The target, an ATP-binding protein from Nocardiopsaceae: MNKPIVQAPTLPRRLCGTSTKSGILLGPELGHVKIARRWATQATRSRPSLAEPVGIAVSELVTNTLRHSASGLPGGTIRVEIERTSRHLELRVTDNGPRPGDKPSFPAVPDPEPLRPSGNGLRLVEALCSYWDWKQHTCGAITVRAVFPW

The starting design, a 73-residue minibinder: SADEGKGLPPLNLEDAKVKALILVDFFKRSGNVDFFVKFLRVAAGRLSPEDREEVYRLLREQGISEEIVERIQ

Predicted structure:
Amino acid sequence: MNKPIVQAPTLPRRLCGTSTKSGILLGPELGHVKIARRWATQATRSRPSLAEPVGIAVSELVTNTLRHSASGLPGGTIRVEIERTSRHLELRVTDNGPRPGDKPSFPAVPDPEPLRPSGNGLRLVEALCSYWDWKQHTCGAITVRAVFPW
Amino acid sequence: SADEGKGLPPLNLEDAKVKALILVDFFKRSGNVDFFVKFLRVAAGRLSPEDREEVYRLLREQGISEEIVERIQ
């Protein structure tokens, strides 16, 4: 007697893209950071000079999101999107919002551990992008947008 | 070069200098001259002409060649 097979979507999963936009959906595992960085290299292949700075930003933003948002909890997701415009490249990282009891903020609150310097990787990301901002959606999710020269 | 910063908020001089120093260090480690030039063109487009000159002076002080500074301008 075989039980019905119920399958959840397998993550990471590439999102449907356009000629100027691509994306990947990640789960709550730190091992997905390397997959996202590899995806970002492919997403920037038409402008190889962007692969390293965008890759660093993807790595740091996704890691921060896993550590500090609900995306790092069981069932959590992170949406990473790259969109090219005529003048710049936009990186967007969308999380599942603050963890229960936390207030929304970005850059995400630095790790409070007393033994580690905090914020250094995010400081590099801020310096490597021409501009960044963030917004909270009505559902609670937060999107960080980082803009790079095209 | 002025068009490359269009649509982005103005950048104050002190923030621009901090970004420039970090970008110089990144450039020296990576050799990524294309990113360095394009980034600084965008930053310059967000600055007044006077503040641009201060940033260019800072880049020269950090050892950035005049050839590269001219590409930014």

The site comprised two helical stretches of the target, Ser49 to Ile56 and Arg123 to Leu128, strand residues Ser130, Tyr131, Phe148 and Pro149, and adjoining loops. The binder's first helix presented Lys19, Ile22, Leu23 and Phe26, its second presented Asp34, Phe35, Lys38, Phe39 and Arg46, and its loops added Leu8, Pro9 and Asn32. All structures and outcomes here were computed, not measured. Each mutant was made from and compared with the best design so far, called the baseline.

The Asp34Thr mutant's predicted affinity for the target was maintained. In the binder's second helix, aspartate had hydrogen-bonded to target Ser49, whereas threonine only rested against it. Binder Leu23 also lost contact with target Leu128. The hydrogen bond apparently counted for little, and the baseline stayed.

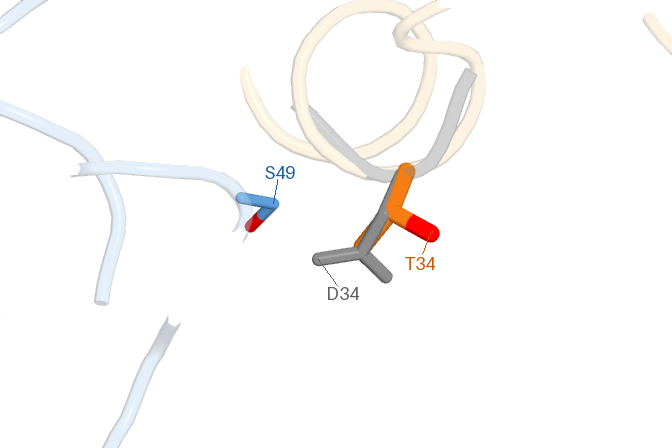
Asp34Thr beside target Ser49, with the old side chain gray, the new one orange and the target blue. Dashes in these pictures mark polar contacts in a single prediction; some don't hold up in repeat predictions, and the text doesn't count them.

In the modelled complex, Leu8Phe/Ile22Val bound less favorably than the baseline. The larger loop residue at 8 kept target Tyr131 and also reached His88 and Val147. Binder Val22 still met target Ala127, but neighboring Leu23 came away from target Leu128. Wider contact at one position did not make a better design, though either substitution could have been responsible.

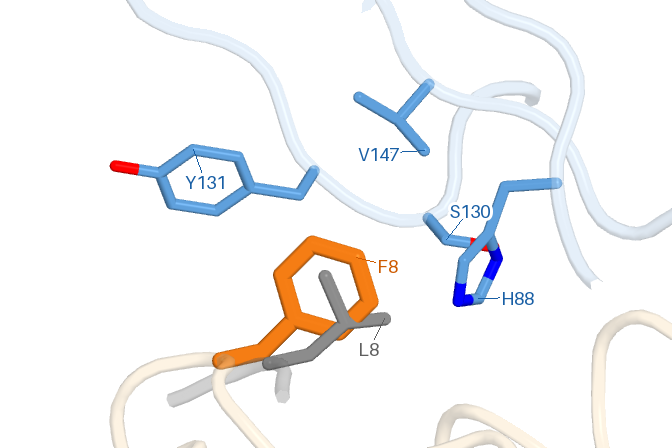
Leu8Phe with target His88, Ser130, Tyr131 and Val147.

After Asp15Gln, the binder was predicted to bind tighter, and this became the baseline. Neither side chain at this first-helix position touched the target consistently, so contacts did not explain the gain. Removing a negative charge may have eased longer-range repulsion from target Glu126.

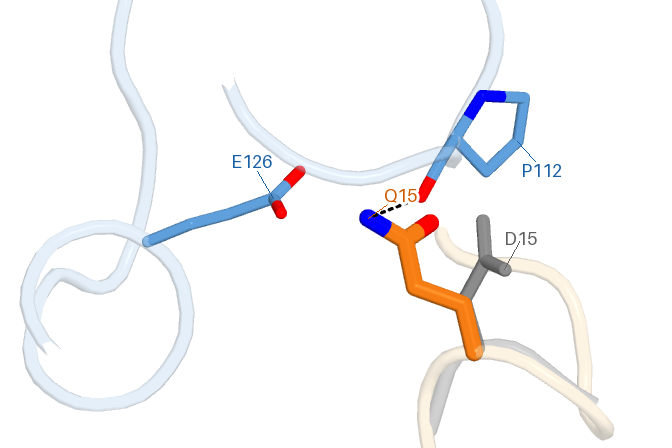
Asp15Gln with target Pro112 and Glu126.

The Pro9Val mutant's computed affinity decreased sharply. The binder's loop proline had lain against target Tyr131, and with valine the complex could not be placed reliably. Proline restricts the backbone as well as offering a nonpolar ring, so it may have held this loop in a shape suited to the target's strand.

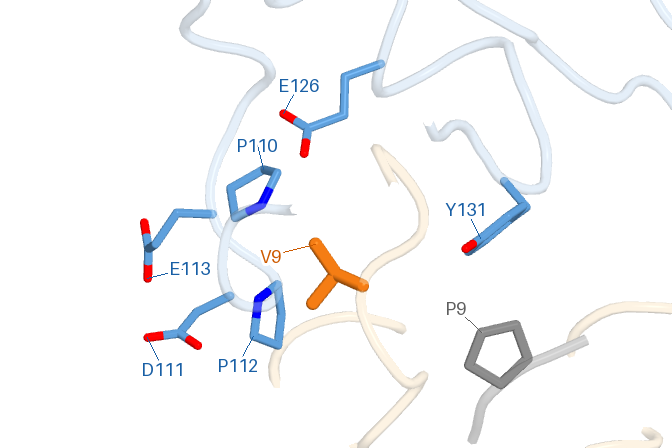
Pro9Val laid onto the earlier pose, near target Pro112, Glu126 and Tyr131.

In simulation, Lys6Arg/Arg46Pro bound far less favorably than the baseline, with no dependable binding geometry. Binder Lys6, in a loop, had only grazed target His88, while Arg46 had hydrogen-bonded to the backbone of target Ser130. Proline seemed the likelier culprit, since it cannot donate that bond and tends to disrupt helices, but it was not tested alone.

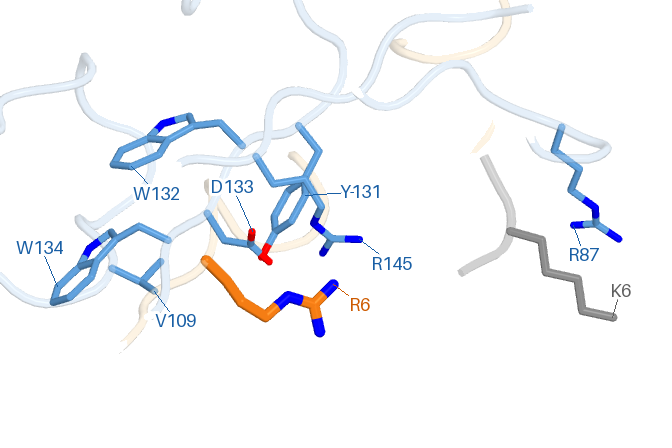
Lys6Arg laid onto the earlier pose, with target residues including Arg87, Tyr131 and Asp133.

After Val42Asn, the binder was expected to bind more loosely. Valine in the second helix had lightly brushed target Ser130 and Pro149. Asparagine hydrogen-bonded to the former and packed against the latter. Possibly the new bond did not repay the cost of stripping water from the amide.

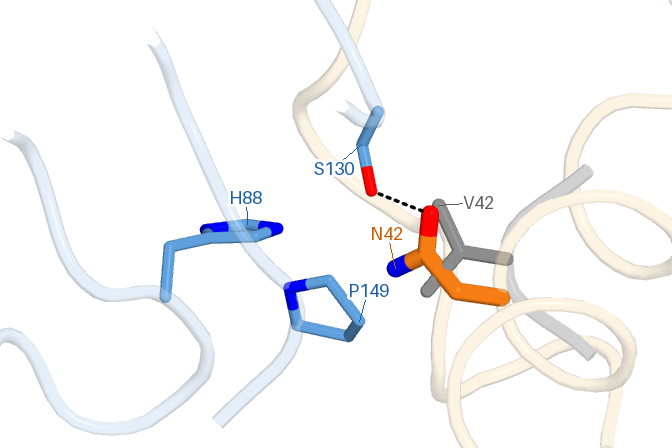
Val42Asn with target His88, Ser130 and Pro149.

The Asp34Glu/Lys38His/Phe39Ala mutant's predicted affinity increased, and all three second-helix substitutions were carried forward. Position 34 made only glancing contact with target Ser49 before and after. His38 kept target Pro149 and gave up Trp150, but escaped lysine's like-charge pairing with target Arg47. Ala39 lost all of phenylalanine's packing on target Leu128, Cys129, Ser130 and Pro149.

Elsewhere, binder Lys19 gained packing and a backbone hydrogen bond at target Ala127, binder Val42 settled on target Ser130, and binder Phe35 left target Pro149. Removing a bulky ring may have let the helices seat better, or charge relief may have helped; the combined change could not separate these.

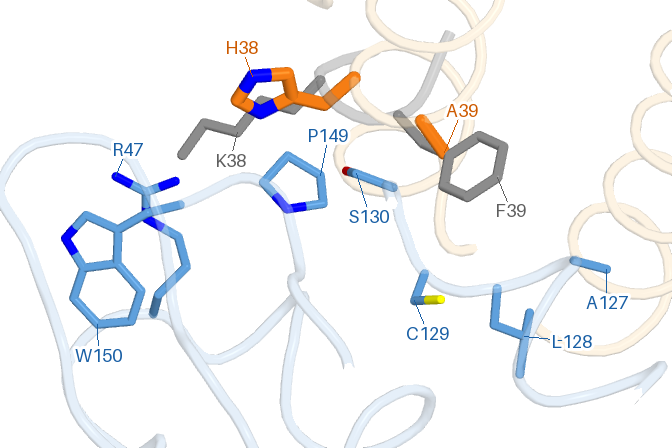
Phe39Ala and Lys38His near target Arg47, Leu128, Pro149 and Trp150.

Modelled with the target, Lys19Gln/Ile22Val bound less favorably than this new baseline. Binder Lys19 had hydrogen-bonded to the backbone of target Glu126, Ala127 and Cys129, and glutamine retained only Ala127. Binder Val22 kept target Ala127 but lost Arg123, while binder Phe35 regained target Pro149. Lysine's ammonium group suits the exposed carbonyls at a helix end, which could explain the decline, although Ile22Val had now appeared in two poorer mutants.

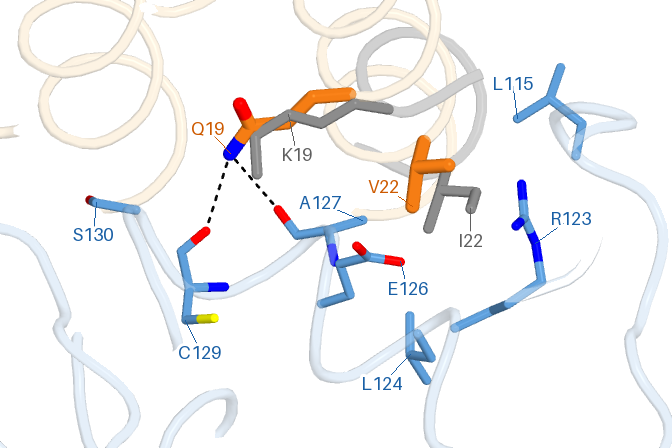
Lys19Gln and Ile22Val near target Arg123, Glu126, Ala127 and Cys129.

After Val18Tyr/Phe26Tyr, the binder was predicted to bind as before, and the baseline was kept. In the first helix, Tyr18 merely skimmed target Arg123. Tyr26 added a hydrogen bond to target Glu52 and kept Pro53 and Leu128, but lost Ile56. Binder Phe35 picked up target Pro149 as binder Val42 left target Ser130, so gains and losses may have cancelled.

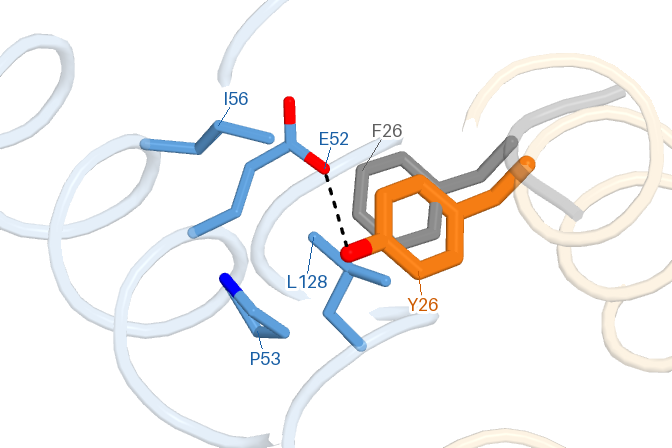
Phe26Tyr with target Glu52, Pro53, Ile56 and Leu128.

The Asn12Ser mutant's computed affinity was maintained. This binder loop position made no lasting target contact with either side chain, which fit its tolerance of another small polar residue. A contact appeared between binder Leu21 and target Leu115 without evident benefit, and the substitution was not kept.

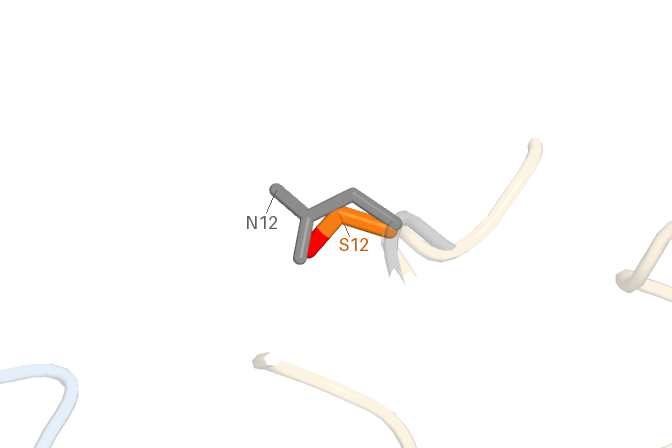
Asn12Ser, with no target residue near enough to draw.

In the simulated complex, His38Gly bound about as favorably as the baseline, which stayed in place. Histidine had rested on target Pro149, and glycine hardly reached it. Since the whole side chain could go, the histidine probably contributed little of its own.

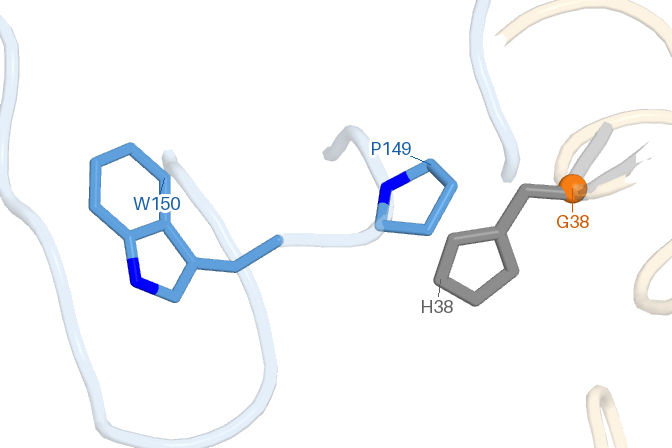
His38Gly beside target Pro149 and Trp150.

After Pro9Ile, the binder was expected to bind more loosely. Isoleucine still lay against target Tyr131, but the binder shifted and its Val42 lost target Ser130. The setback was smaller than with valine, yet both results suggested that a branched hydrophobic side chain could not replace proline's control of the loop.

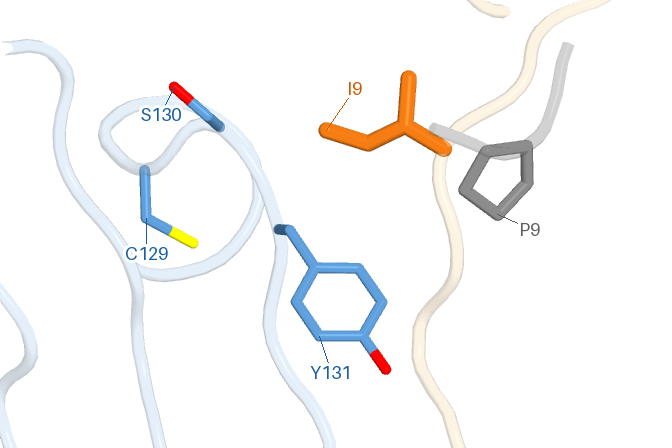
Pro9Ile with target Cys129, Ser130 and Tyr131, the old binder laid onto the new pose.

The Leu8Pro/Phe27Tyr/Asn32Phe mutant's predicted affinity decreased greatly, and no trustworthy arrangement of the complex emerged. Binder Leu8 had packed against target Tyr131, binder Asn32 had hydrogen-bonded to the backbone of target Ser49, and binder Phe27 had made no regular contact. Proline could have distorted one loop while phenylalanine removed the other's polar anchor, but the blame could not be divided.

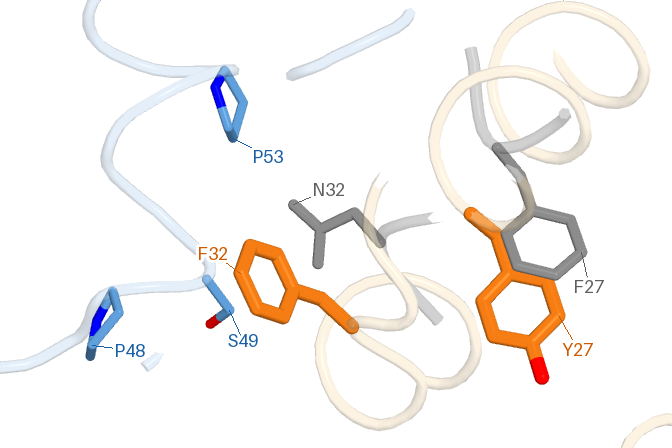
Asn32Phe and Phe27Tyr with target Pro48, Ser49 and Pro53.

In simulation, Phe26Trp bound about as favorably as the baseline and was not kept. The larger ring retained target Glu52, Pro53 and Leu128, and traded Ile56 for Leu124. Binder Ile22 also reached target Leu124 and binder Phe35 met target Pro149, while binder Lys19 lost its bond to target Glu126 and binder Val42 left target Ser130. Together with the tyrosine result, this suggested a patch that accepted different aromatic rings without rewarding extra size.

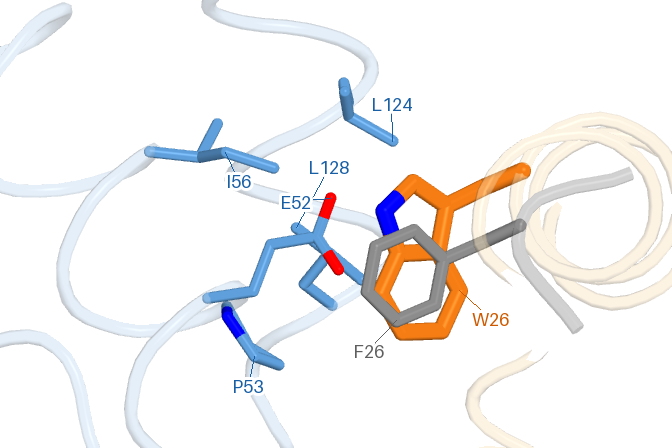
Phe26Trp with target Glu52, Pro53, Ile56, Leu124 and Leu128.

After Leu23Val/Phe26Pro/Val42Leu, the binder was predicted to bind far more loosely and could not be positioned with confidence. All three original residues had touched the target: Leu23 at Leu128, Phe26 across Glu52, Pro53, Ile56 and Leu128, and Val42 at Ser130 and Pro149. Replacing a broad aromatic contact with proline inside the first helix was a plausible cause, though the other substitutions may have contributed.

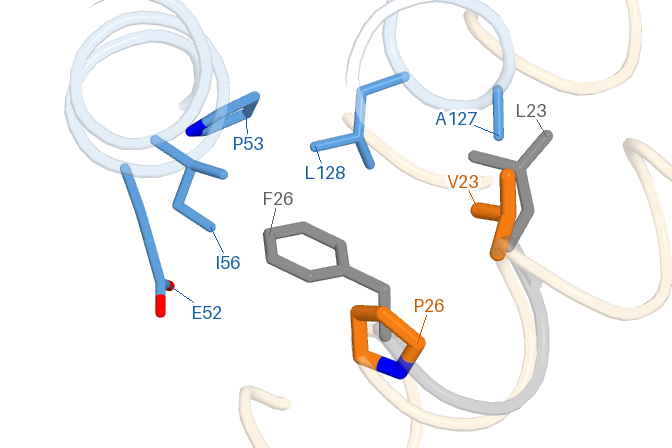
Phe26Pro and Leu23Val laid onto the earlier pose, near target Glu52, Pro53, Ile56 and Leu128.

The His38Lys/Ala39Val mutant's computed affinity increased, making it the baseline. The restored lysine kept target Pro149 and recovered both packing and a backbone hydrogen bond at Trp150, despite again sitting near the positive charge of target Arg47. Valine reached target Pro149, where alanine had made no stable contact. Either substitution could have supplied the gain, but the like-charge pairing was evidently tolerable.

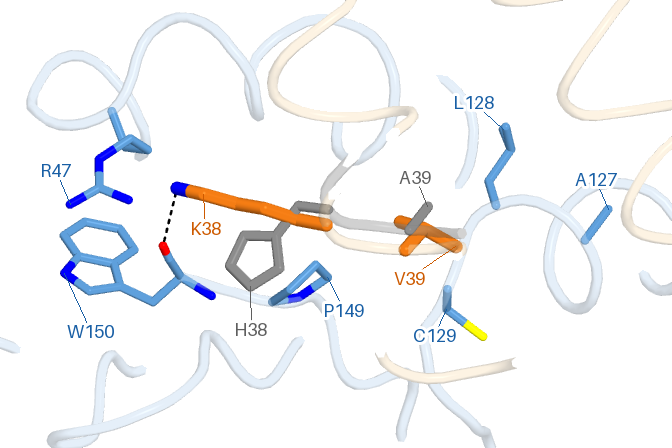
His38Lys and Ala39Val near target Arg47, Leu128, Pro149 and Trp150.

In the modelled complex, Asn32Asp/Phe35Met bound far less favorably than the baseline. Binder Asp32 still hydrogen-bonded to target Ser49, but no longer to its backbone. Binder Phe35 had covered target Leu50, Pro53 and Leu128, and methionine kept only Pro53. Binder Glu34 lost its bond to target Ser49, and binder Lys38 let go of target Trp150. New contacts, including a salt bridge from binder Arg29 to target Glu52, did not compensate. A flat ring probably suited this hydrophobic patch better than a flexible chain, though neither substitution was tested alone.

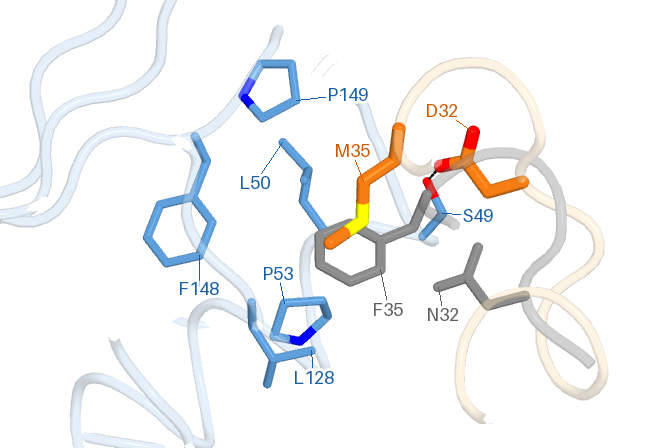
Phe35Met and Asn32Asp near target Ser49, Leu50, Pro53 and Leu128.

After Ala2Leu/Lys38Leu/Arg46Ser, the binder was expected to bind more loosely. Leu2, in its opening loop, gained contact with target Lys135. Leu38 avoided the like charge and kept target Pro149 but lost Trp150, while the short Ser46 no longer reached target Ser130. The binder shifted, also losing the bond from its Glu34 to target Ser49 and the packing of its Val42 on target Ser130. The lost hydrogen bonds may have outweighed the new nonpolar contact.

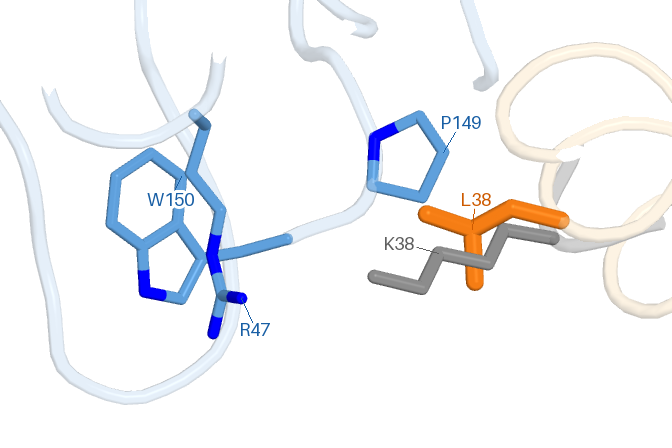
Lys38Leu with target Arg47, Pro149 and Trp150.

The Glu34Asp/Lys38Arg/Arg46Gln mutant's predicted affinity decreased. Binder Asp34 and Arg38 reproduced their predecessors' contacts, but Gln46 only brushed target Ser130, without the backbone hydrogen bond. The binder moved, its Gly7 forming a backbone-to-backbone bond with target Trp132 as its Val39 and Val42 left target Pro149 and Ser130, respectively. Every mutant lacking Arg46 had fared worse, which pointed to that residue without isolating it.

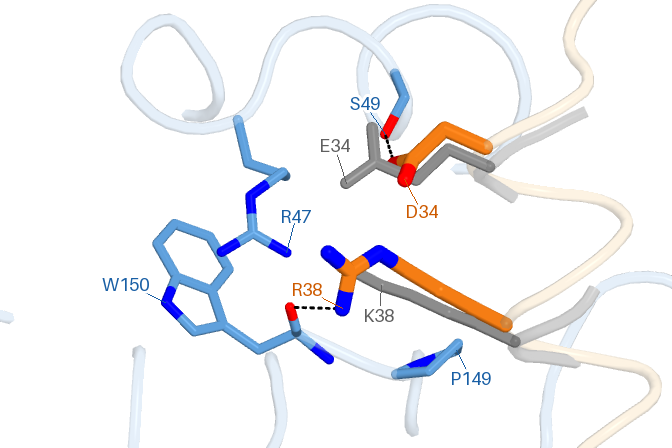
Lys38Arg and Glu34Asp with target Arg47, Ser49, Pro149 and Trp150.

The best design overall carried Asp15Gln/Asp34Glu/Phe39Val relative to the start: SADEGKGLPPLNLEQAKVKALILVDFFKRSGNVEFFVKVLRVAAGRLSPEDREEVYRLLREQGISEEIVERIQ

It ranked far above the starting design in predicted binding, with a confidently modelled interface.

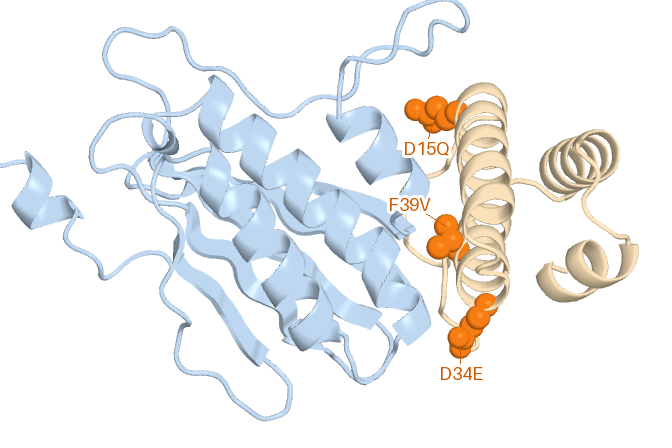
The final complex, with the target pale blue, the binder pale orange and the side chains that differ from the start as orange spheres.

The predictions favored a binder with aromatic rings at 26 and 35 over the patch around target Pro53 and Leu128, flanked by aliphatic Ile22 and Leu23. Position 26 accepted phenylalanine, tyrosine or tryptophan. Around that core, they favored binder side chains that hydrogen-bonded to the target's backbone: Lys19 to Glu126, Ala127 and Cys129, Asn32 to Ser49, Lys38 to Trp150, and Arg46 to Ser130. The preferred binder also had compact valines at 39 and 42, neutral glutamine at 15, and Leu8 against target Tyr131 with Pro9 beside it, while position 34 looked tolerant.

They disfavored replacing binder Pro9 or putting asparagine at 42. On the less direct evidence of combined substitutions, they also argued against proline in either contacting helix, shortening Ile22, and giving up Phe35 or the backbone hydrogen bonds of Lys19, Asn32 and Arg46.